# A nanobody against a bacterial antibiotic biosynthesis monooxygenase

The target is a bacterial antibiotic biosynthesis monooxygenase: MKKMSITVSVSMQVSDFDEWKTMFDSRKSDREEAGINARAYRNVDEPNNACAIGTALSKEVFVSFFSQPVMQEALKNAGVLGPPEIKFLEEA

The starting nanobody, numbered sequentially rather than by an antibody scheme: EVQLVESGGRLVRTGGSLRLSCAASGFAVSSWMMGWFRQAPGKEREVVAAISPRSGTTWHADSVKGRFTISRDNAKNTVYLQMNSLKPEDTAVYYCAAHVKNERTGWYDLYWGQGTQVTVSS

This is the structural model for those sequences.
């Protein structure tokens, strides 16, 4: 039986997209440990607006992962400026 | 083919204990995030516990923390939920879930079985 995961969209202003992308790619294993599969996108109109879109087991598990101090430090080290915009989405 | 079969649900008294089992086939339980969800009558399905693929790091919802423990046995390809100090509000159908990459799309899909009923009497 197959059922939907929660889709999560994270929009971030970053100091340098290429540096952010390198850090994003380096953390694939960390996301997998939290059951997260995500892809990176660049806003074509605002090149230092980075978006990650992916799936997680649930909203609650994602929030637990994302709020960890190690994850918050990782965002800072990747050049994320200010709080990310997070949306929890279901397919319509 | 991914399949999950839950077992162990039954009627228990308040304060009692119960262990649920989830036998998986079609993938290794150590390779993907596994979880337990529950759905009580008239309520939305909620996640109660999860276990990380490689490390086996666990997460438990606040409502069950200290009472429920998720675990796995990789040799038996089975995930467990140990439920202690049961309360009537734990009454629900419990579902085992797996968050597995779909190689065709590259996205993860969420799979679970048909569930096992747990009823906690006063």
């Amino acid at each position: 039986m197959k059922k939907m995961s929660i889709t999560v969209s994270v929009s971030m202003q970053v100091s340098d997209f290429d540096e952010w992308k390198t850090m994003f790619d380096s953390r694939k294993s960390d996301r997998e440990e939290a059951g997260i599969n995500a892809r990176a996108y660049r806003n074509v109109d605002e090149p230092n607006n980075a978006c990650a879109i992916g799936t997680a087991l649930s909203k609650e598990v994602f929030v637990s992962f994302f709020s960890q101090p190690v994850m918050q430090e990782a965002l800072k080290n990747a050049g994320v400026l200010g709080p990310p915009e997070i949306k929890f989405l279901e397919e319509a | 083919e991914v399949q999950l079969v839950e077992s162990g649900g039954r009627l228990v008294r308040t304060g009692g204990s119960l262990r649920l089992s989830c036998a998986a086939s079609g993938f290794a339980v150590s390779s993907w995030m596994m979880g337990w969800f529950r759905q009580a009558p008239g309520k939305e399905r909620e996640v109660v516990a999860a276990i990380s693929p490689r490390s086996g790091t666990t997460w438990h919802a606040d409502s069950v923390k200290g009472r429920f423990t998720i675990s796995r046995d990789n040799a038996k390809n089975t995930v467990y939920l140990q439920m202690n100090s049961l309360k009537p509000e734990d009454t629900a159908v419990y579902y085992c879930a797996a968050h597995v990459k779909n190689e065709r799309t590259g996205w993860y899909d969420l799979y679970w079985g048909q569930g096992t009923q747990v009823t906690v009497s006063s």

All structures and binding outcomes here are computed rather than measured.

## The CDR3 loop

Problem 1. Does Asn102Phe improve predicted binding to the target?

Solution. No, it makes predicted binding much worse. Binder Asn102 has no steady contact with the target, yet with phenylalanine there the nanobody cannot be placed reliably. The contacts do not explain this. The starting design remains the current lead.

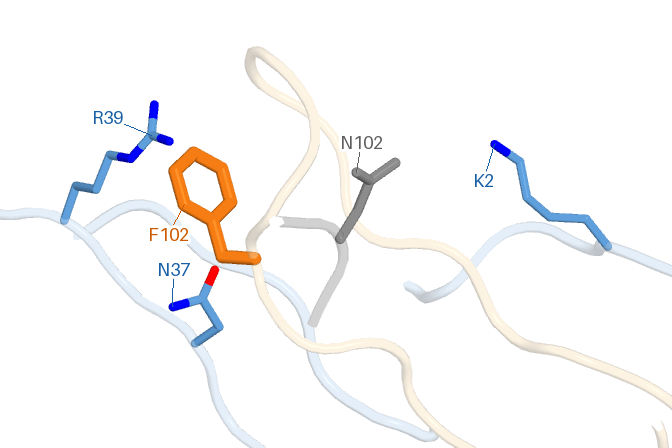
Asn102Phe overlaid on the earlier pose near target Lys2, Asn37 and Arg39, with the old side chain gray, the new one orange and target residues blue. Throughout, dashed lines are the polar contacts of just the one model drawn; the text follows the consensus of the predictions, so the two can differ.

Problem 2. If Tyr108Thr goes into the binder, is the modelled complex more or less stable?

Solution. More stable, and this variant becomes the current lead. Tyrosine rests against target Gly35 and Asn37. Threonine keeps the Asn37 contact and hydrogen-bonds to target Thr55, while its backbone bonds to target Ser5 and Thr55. The backbone of binder Gly106 also gains a bond to target Asn37. A smaller side chain probably lets the loop settle closer to the target's strands.

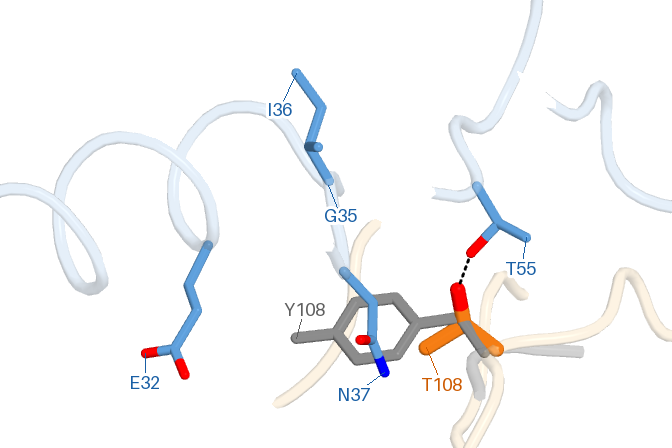
Tyr108Thr beside target Gly35, Asn37 and Thr55.

Problem 3. Suppose the current lead acquires Leu110Gln. Which way does predicted binding move?

Solution. Sharply downward, so leucine stays. It lies against target Met4, Ser5 and Leu57. Glutamine trades the Leu57 packing for hydrogen bonds to the backbone of target Ser5 and Leu57. Meanwhile, binder Thr108 loses its contact with target Asn37 and its backbone bond to target Thr55. In this loop, the new bonds may come at a neighbor's expense.

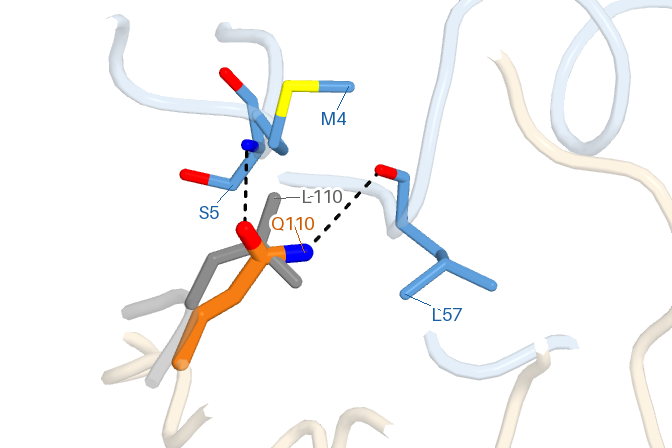
Leu110Gln with target Met4, Ser5 and Leu57.

Problem 4. What does Trp107Leu do to computed affinity for the target?

Solution. It reduces it, and the current lead is unchanged. Tryptophan spreads across Arg39, Ile53, Gly54 and Thr55 on the target's strands, whereas leucine only grazes target Asn37, Gly54 and Thr55. Binder Gly106 also loses its bond to target Asn37. From this loop position, the smaller side chain seems to cover the surface poorly.

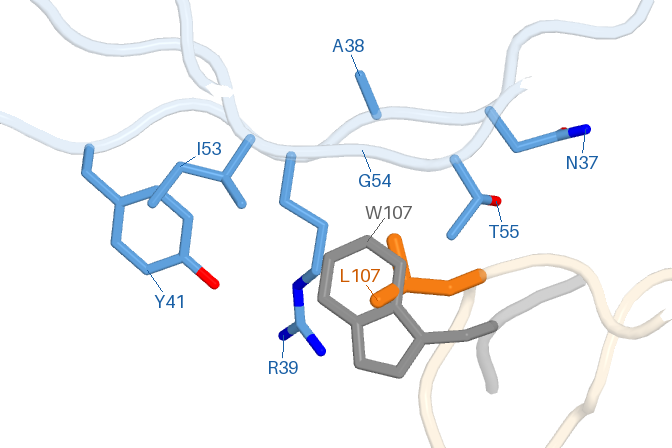
Trp107Leu near target Asn37, Arg39, Ile53, Gly54 and Thr55.

## The CDR loops against the target's helices and strands

Problem 5. What do Ser31Thr, Arg54Ser and Thr108Tyr together do to the predicted strength of the complex?

Solution. They weaken it greatly and are set aside. No dependable binding arrangement emerges. Binder Ser31 has no steady contact to lose, but serine at 54 cannot replace arginine's salt bridges to target Glu32 and Glu33, and tyrosine at 108 reverses the gain of round 2. Their separate effects are unresolved.

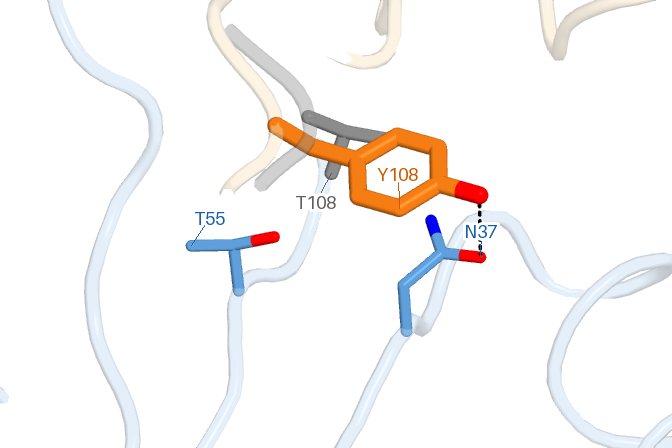
Thr108Tyr beside target Asn37 and Thr55.

Problem 6. A quick check on Met33Tyr: predicted gain, loss, or wash?

Solution. A large loss, so methionine stays. This CDR1 residue nestles among target Ala34, Gly35, Leu57 and Val61, and the tyrosine variant has no well-defined place on the target. A flexible, nonpolar chain probably fits this patch more easily than a rigid aromatic ring.

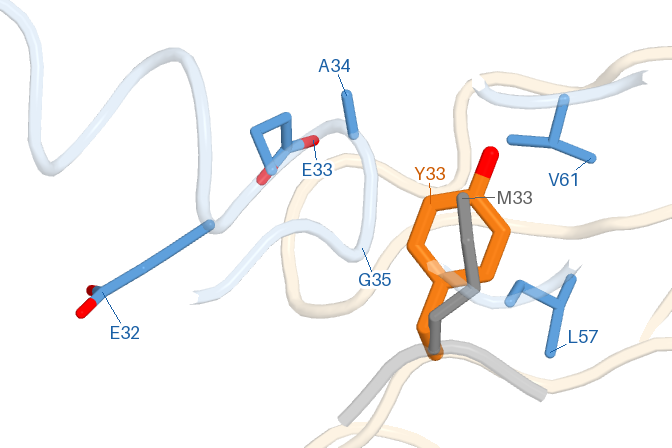
Met33Tyr among target Ala34, Gly35, Leu57 and Val61.

Problem 7. Is Trp59His expected to improve binding?

Solution. No, it is expected to make binding worse, and it is not kept. In CDR2, tryptophan leans on Glu60 and Val61 of a target helix. Histidine gives up that packing and hydrogen-bonds to target Ser64, while binder Thr108 loses its backbone bond to target Thr55. The broad ring appears to be worth more here than a polar link.

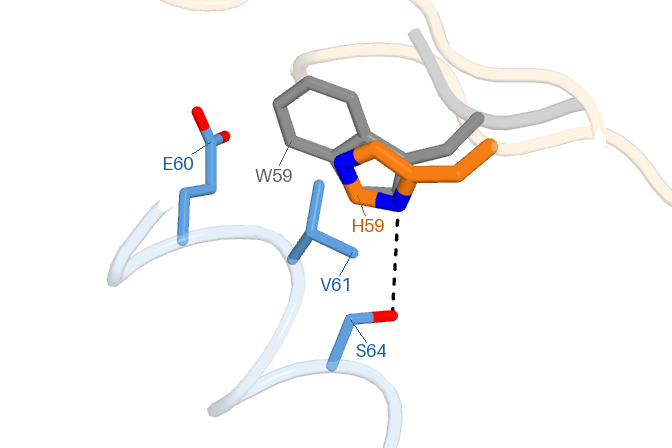
Trp59His facing target Glu60, Val61 and Ser64.

Problem 8. With Pro53Lys, Trp107Glu and Tyr111Asp in the binder, is the modelled complex more or less stable?

Solution. Far less stable, and none is carried forward. In the current lead, Pro53 touches target Glu33, Trp107 covers the strands, and Tyr111 touches target Lys3. The variant cannot be docked convincingly, although each new charge could have an opposite charge nearby. Charge matching may be a poor replacement for packing, but no single substitution can be blamed.

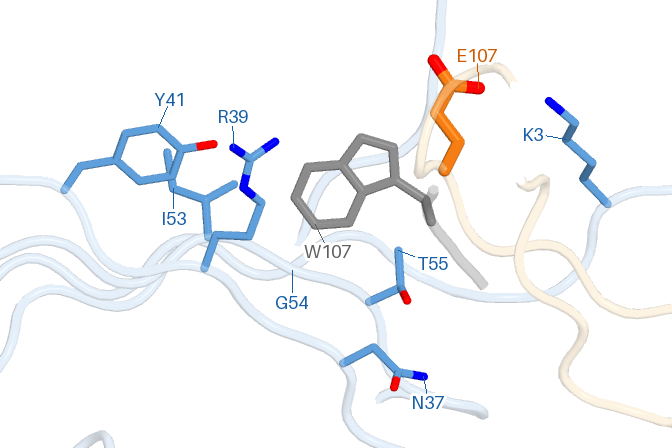
Trp107Glu near target Arg39, Ile53, Gly54 and Thr55.

Problem 9. If the current lead takes on Arg54Gly, Gly106Leu and Tyr111Arg, where does predicted binding go?

Solution. Steeply downward, leaving the current lead in place. The variant's position on the target is uncertain. Plausible causes include losing the salt bridges to target Glu32 and Glu33, crowding the loop where Gly106 bonds to target Asn37, and putting a positive charge beside target Lys3. This round does not separate them.

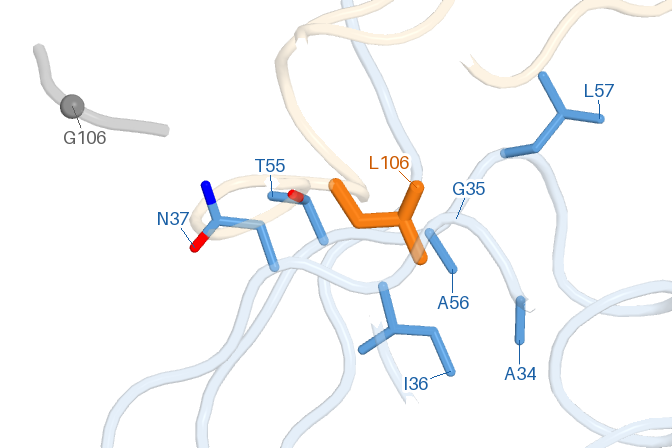
Gly106Leu overlaid on the earlier pose near target Gly35, Asn37 and Thr55.

## CDR3 and CDR2, from the target's N-terminus to its strands

Problem 10. What does Thr108Ser do to predicted affinity?

Solution. It raises it, and the variant becomes the current lead. Serine keeps the backbone bond to target Ser5 and hydrogen-bonds to target Asn37 in place of Thr55, which now bonds to binder His99. The gain comes even though binder Arg54 loses its salt bridge to target Glu32 and binder Trp107 its contact with target Thr55. Shedding a methyl group may ease a tight fit.

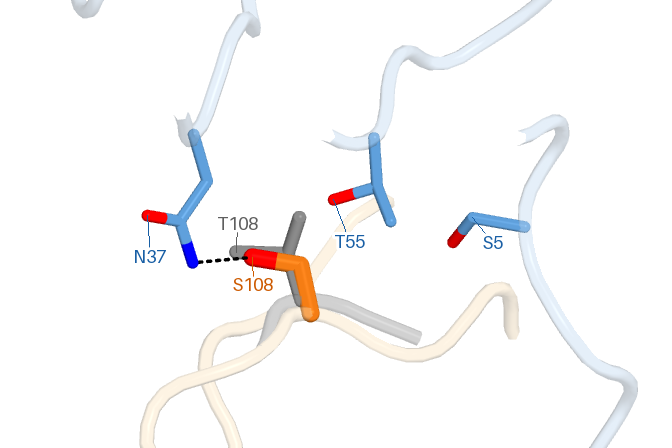
Thr108Ser with target Ser5, Asn37 and Thr55.

Problem 11. How do Ser52Arg, Ser108Pro and Tyr111Trp affect the computed strength of the complex?

Solution. They weaken it severely and are dropped. In the current lead, Ser52 bonds to the backbone of target Glu33, Ser108 bonds to target Ser5 and Asn37, and Tyr111 touches target Lys2. The variant yields no trustworthy complex. Arginine may be too large, and proline lacks both a hydroxyl and a backbone NH, but neither is tested alone.

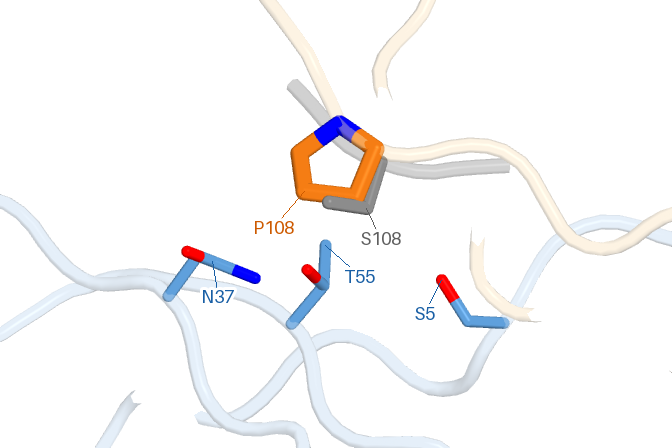
Ser108Pro beside target Ser5, Asn37 and Thr55.

Problem 12. Leu110Gln, now alongside binder Ser108: predicted gain, loss, or wash?

Solution. A large loss, so the current lead keeps leucine. Glutamine bonds to the backbone of target Met4, Ser5 and Leu57 but gives up leucine's main-chain pairing with target Lys3. Elsewhere, binder His99, Gly106 and Trp107 lose interactions with target Thr55, Asn37 and Arg39, respectively, and binder Lys101 nears the like-charged target Lys28. Again, glutamine seems to pull the loop out of its fit.

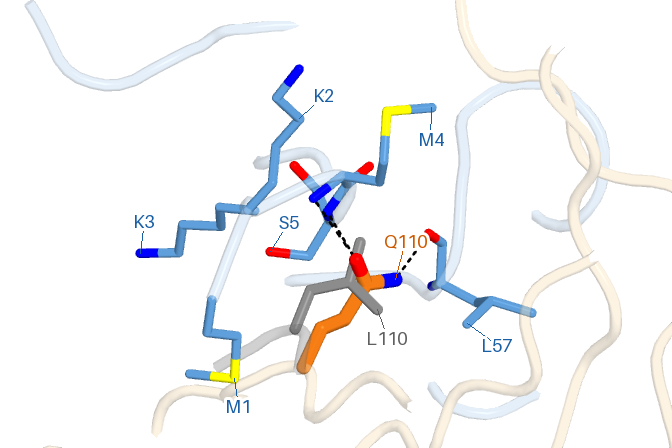
Leu110Gln with target Lys3, Met4, Ser5 and Leu57.

Problem 13. Do Arg54Asn, His99Ile and Asp109Tyr improve predicted binding?

Solution. No, they make it much worse and are not kept. In the current lead, Arg54 only brushes target Glu33, His99 hydrogen-bonds to target Gly35 and Thr55, and Asp109 forms a salt bridge with target Lys2. The variant has no reliable placement. Lost polar contacts may contribute, though this round alone cannot say which.

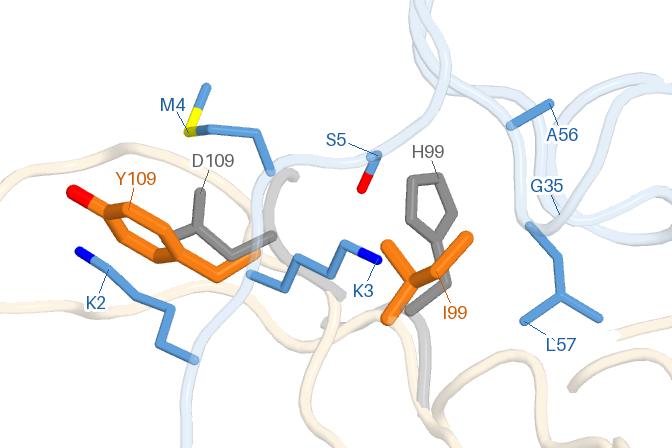
His99Ile and Asp109Tyr overlaid on the earlier pose near target Lys2, Ser5, Gly35 and Leu57.

Problem 14. If Trp107Leu joins Ser108 in the binder, is the modelled complex more or less stable?

Solution. Less stable, and the current lead stands. Leucine reaches target Arg39 and Gly54 but misses Ile53, which tryptophan also covers. Binder Gly106 again loses its bond to target Asn37, and binder His99 shifts a hydrogen bond from target Thr55 to the Ala56 backbone. Reduced coverage and a shifted loop may both matter.

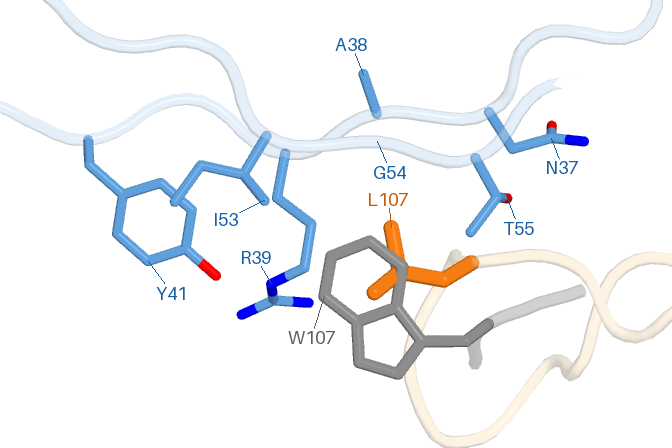
Trp107Leu near target Asn37, Arg39, Ile53 and Gly54.

## The CDR2 edge and the base of CDR3

Problem 15. Suppose the current lead acquires Trp59Arg. Which way is binding expected to move?

Solution. Far downward, so tryptophan stays. Its packing against target Glu60 and Val61 gives way to glancing contacts with target Glu33, Ala34 and Ser64, and arginine forms no salt bridge despite the nearby glutamates. Binder His99, Ser108 and Leu110 lose contacts too. Together with the histidine result, this suggests that the helix favors a large, mostly nonpolar ring.

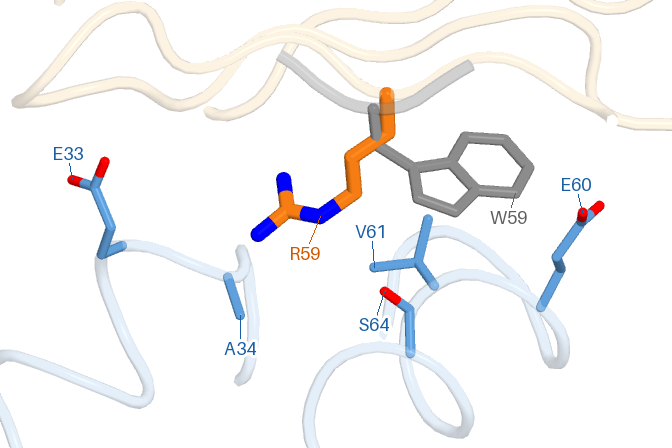
Trp59Arg among target Glu33, Ala34, Glu60, Val61 and Ser64.

Problem 16. What do Ser55Asp, Asn102Ser and Leu110His do to computed affinity?

Solution. They reduce it greatly, and none is retained. In the current lead, Ser55 hydrogen-bonds to target Glu33, Asn102 skims target Lys2, and the Leu110 backbone bonds to target Lys3 and Ser5. No clear binding mode remains in the variant. Aspartate could repel the glutamate and histidine could disturb the backbone pairing, but these causes are not isolated.

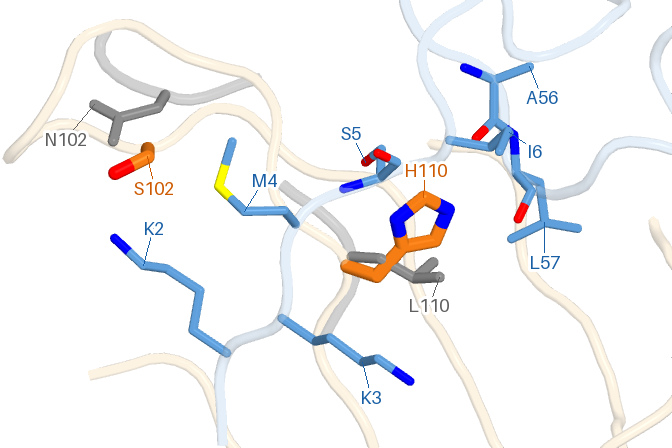
Leu110His and Asn102Ser overlaid on the earlier pose near target Lys2, Lys3, Ser5 and Leu57.

## The center of the interface

Problem 17. What does His99Ile alone do to the predicted strength of the complex?

Solution. Nothing notable, and the current lead keeps histidine. Isoleucine loses the hydrogen bonds but fits against target Gly35, Thr55, Ala56 and Leu57, while binder Arg54 gains a backbone bond to target Glu33. Filling this space seems to matter more than polarity. His99Ile by itself therefore does not account for round 13.

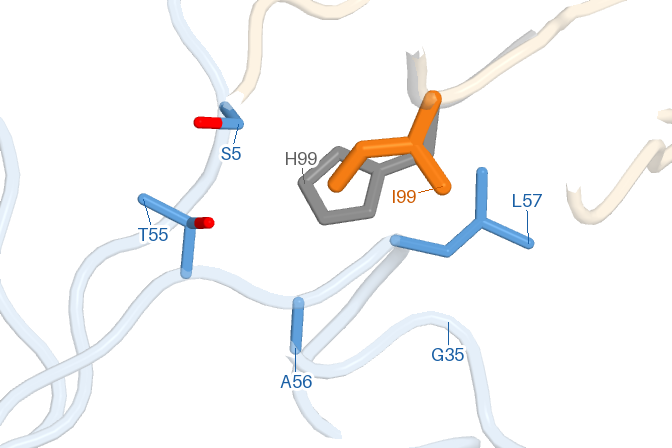
His99Ile with target Gly35, Thr55, Ala56 and Leu57.

Problem 18. Met33Phe, Gly106Tyr and Ser108Glu together: predicted gain, loss, or wash?

Solution. A large loss, leaving the current lead unchanged. The nanobody cannot be positioned with any certainty. Phenylalanine brings a ring to methionine's patch around target Ala34 and Leu57, while the other substitutions enlarge small residues that bond to target Asn37. Crowding would agree with earlier rounds, though each substitution's share is unknown.

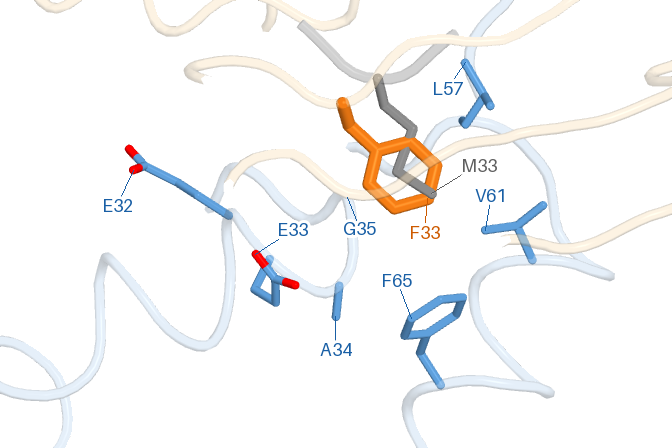
Met33Phe among target Ala34, Gly35, Leu57 and Val61.

Problem 19. Do Trp107Leu, Ser108Gly and Leu110Gln together improve predicted binding?

Solution. Yes, and this variant becomes the current lead. Binder Leu107 keeps tryptophan's contacts with target Arg39 and Gly54, though not Ile53. Gly108 exchanges serine's bonds to target Ser5 and Asn37 for a backbone bond to target Thr55. Gln110 gives up the pairing with target Lys3, lies against target Ser5 and Leu57, and bonds to the Leu57 backbone.

Alone, Trp107Leu and Leu110Gln each lower predicted binding with either threonine or serine at 108. Glycine may give the loop the freedom to accommodate both, but it is never tried alone, so the credit belongs to the combination.

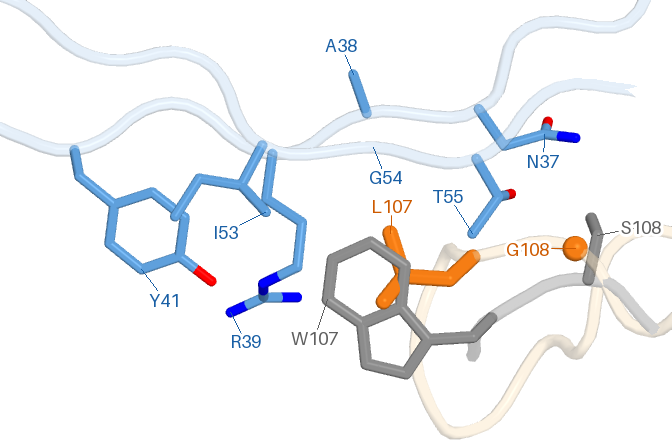
Trp107Leu and Ser108Gly near target Asn37, Arg39, Gly54 and Thr55.

## The whole interface

The best design overall comes from round 19 and is predicted to bind far better than the start. It differs from the start by Trp107Leu, Tyr108Gly and Leu110Gln.

Its sequence: EVQLVESGGRLVRTGGSLRLSCAASGFAVSSWMMGWFRQAPGKEREVVAAISPRSGTTWHADSVKGRFTISRDNAKNTVYLQMNSLKPEDTAVYYCAAHVKNERTGLGDQYWGQGTQVTVSS

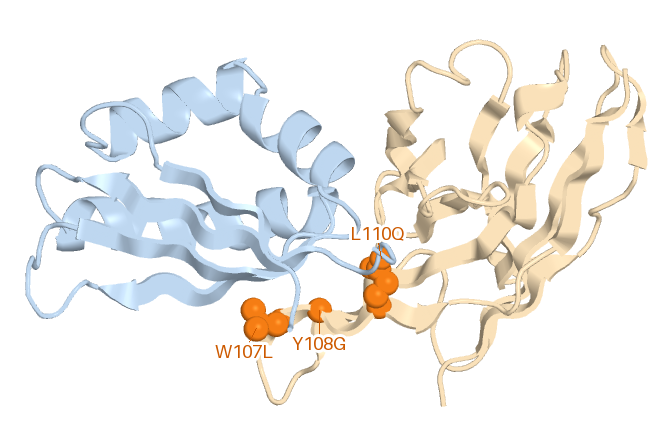
The final complex, with the target pale blue, the binder pale orange and the side chains that differ from the start as orange spheres.

Against this target's helices and adjoining loops, the predictions favor flexible, nonpolar methionine at binder position 33 and broad tryptophan at 59. Framework Phe37 and Val47 add packing around target Leu57, Ser58 and Glu60, while binder Ser52, Pro53 and Ser55 hold target Glu33, though none of these five is varied alone. Binder position 99 accepts either histidine or isoleucine against target Thr55, Ala56 and Leu57.

Along the strands, the predictions favor a small residue at binder position 108, with the CDR3 backbone close enough to hydrogen-bond to the target. Its neighbors are best chosen as a set: Trp107 and Leu110 outperform their single replacements beside threonine or serine, while Leu107, Gly108 and Gln110 together rank highest.

The predictions disfavor tyrosine at binder positions 33 and 108, phenylalanine at 102, and histidine or arginine at 59. Bulky residues at 106 also fare poorly, though only combinations test them. An added hydrogen bond or a nearby opposite charge is no assurance of better predicted binding, which appears to depend on how the whole loop fits.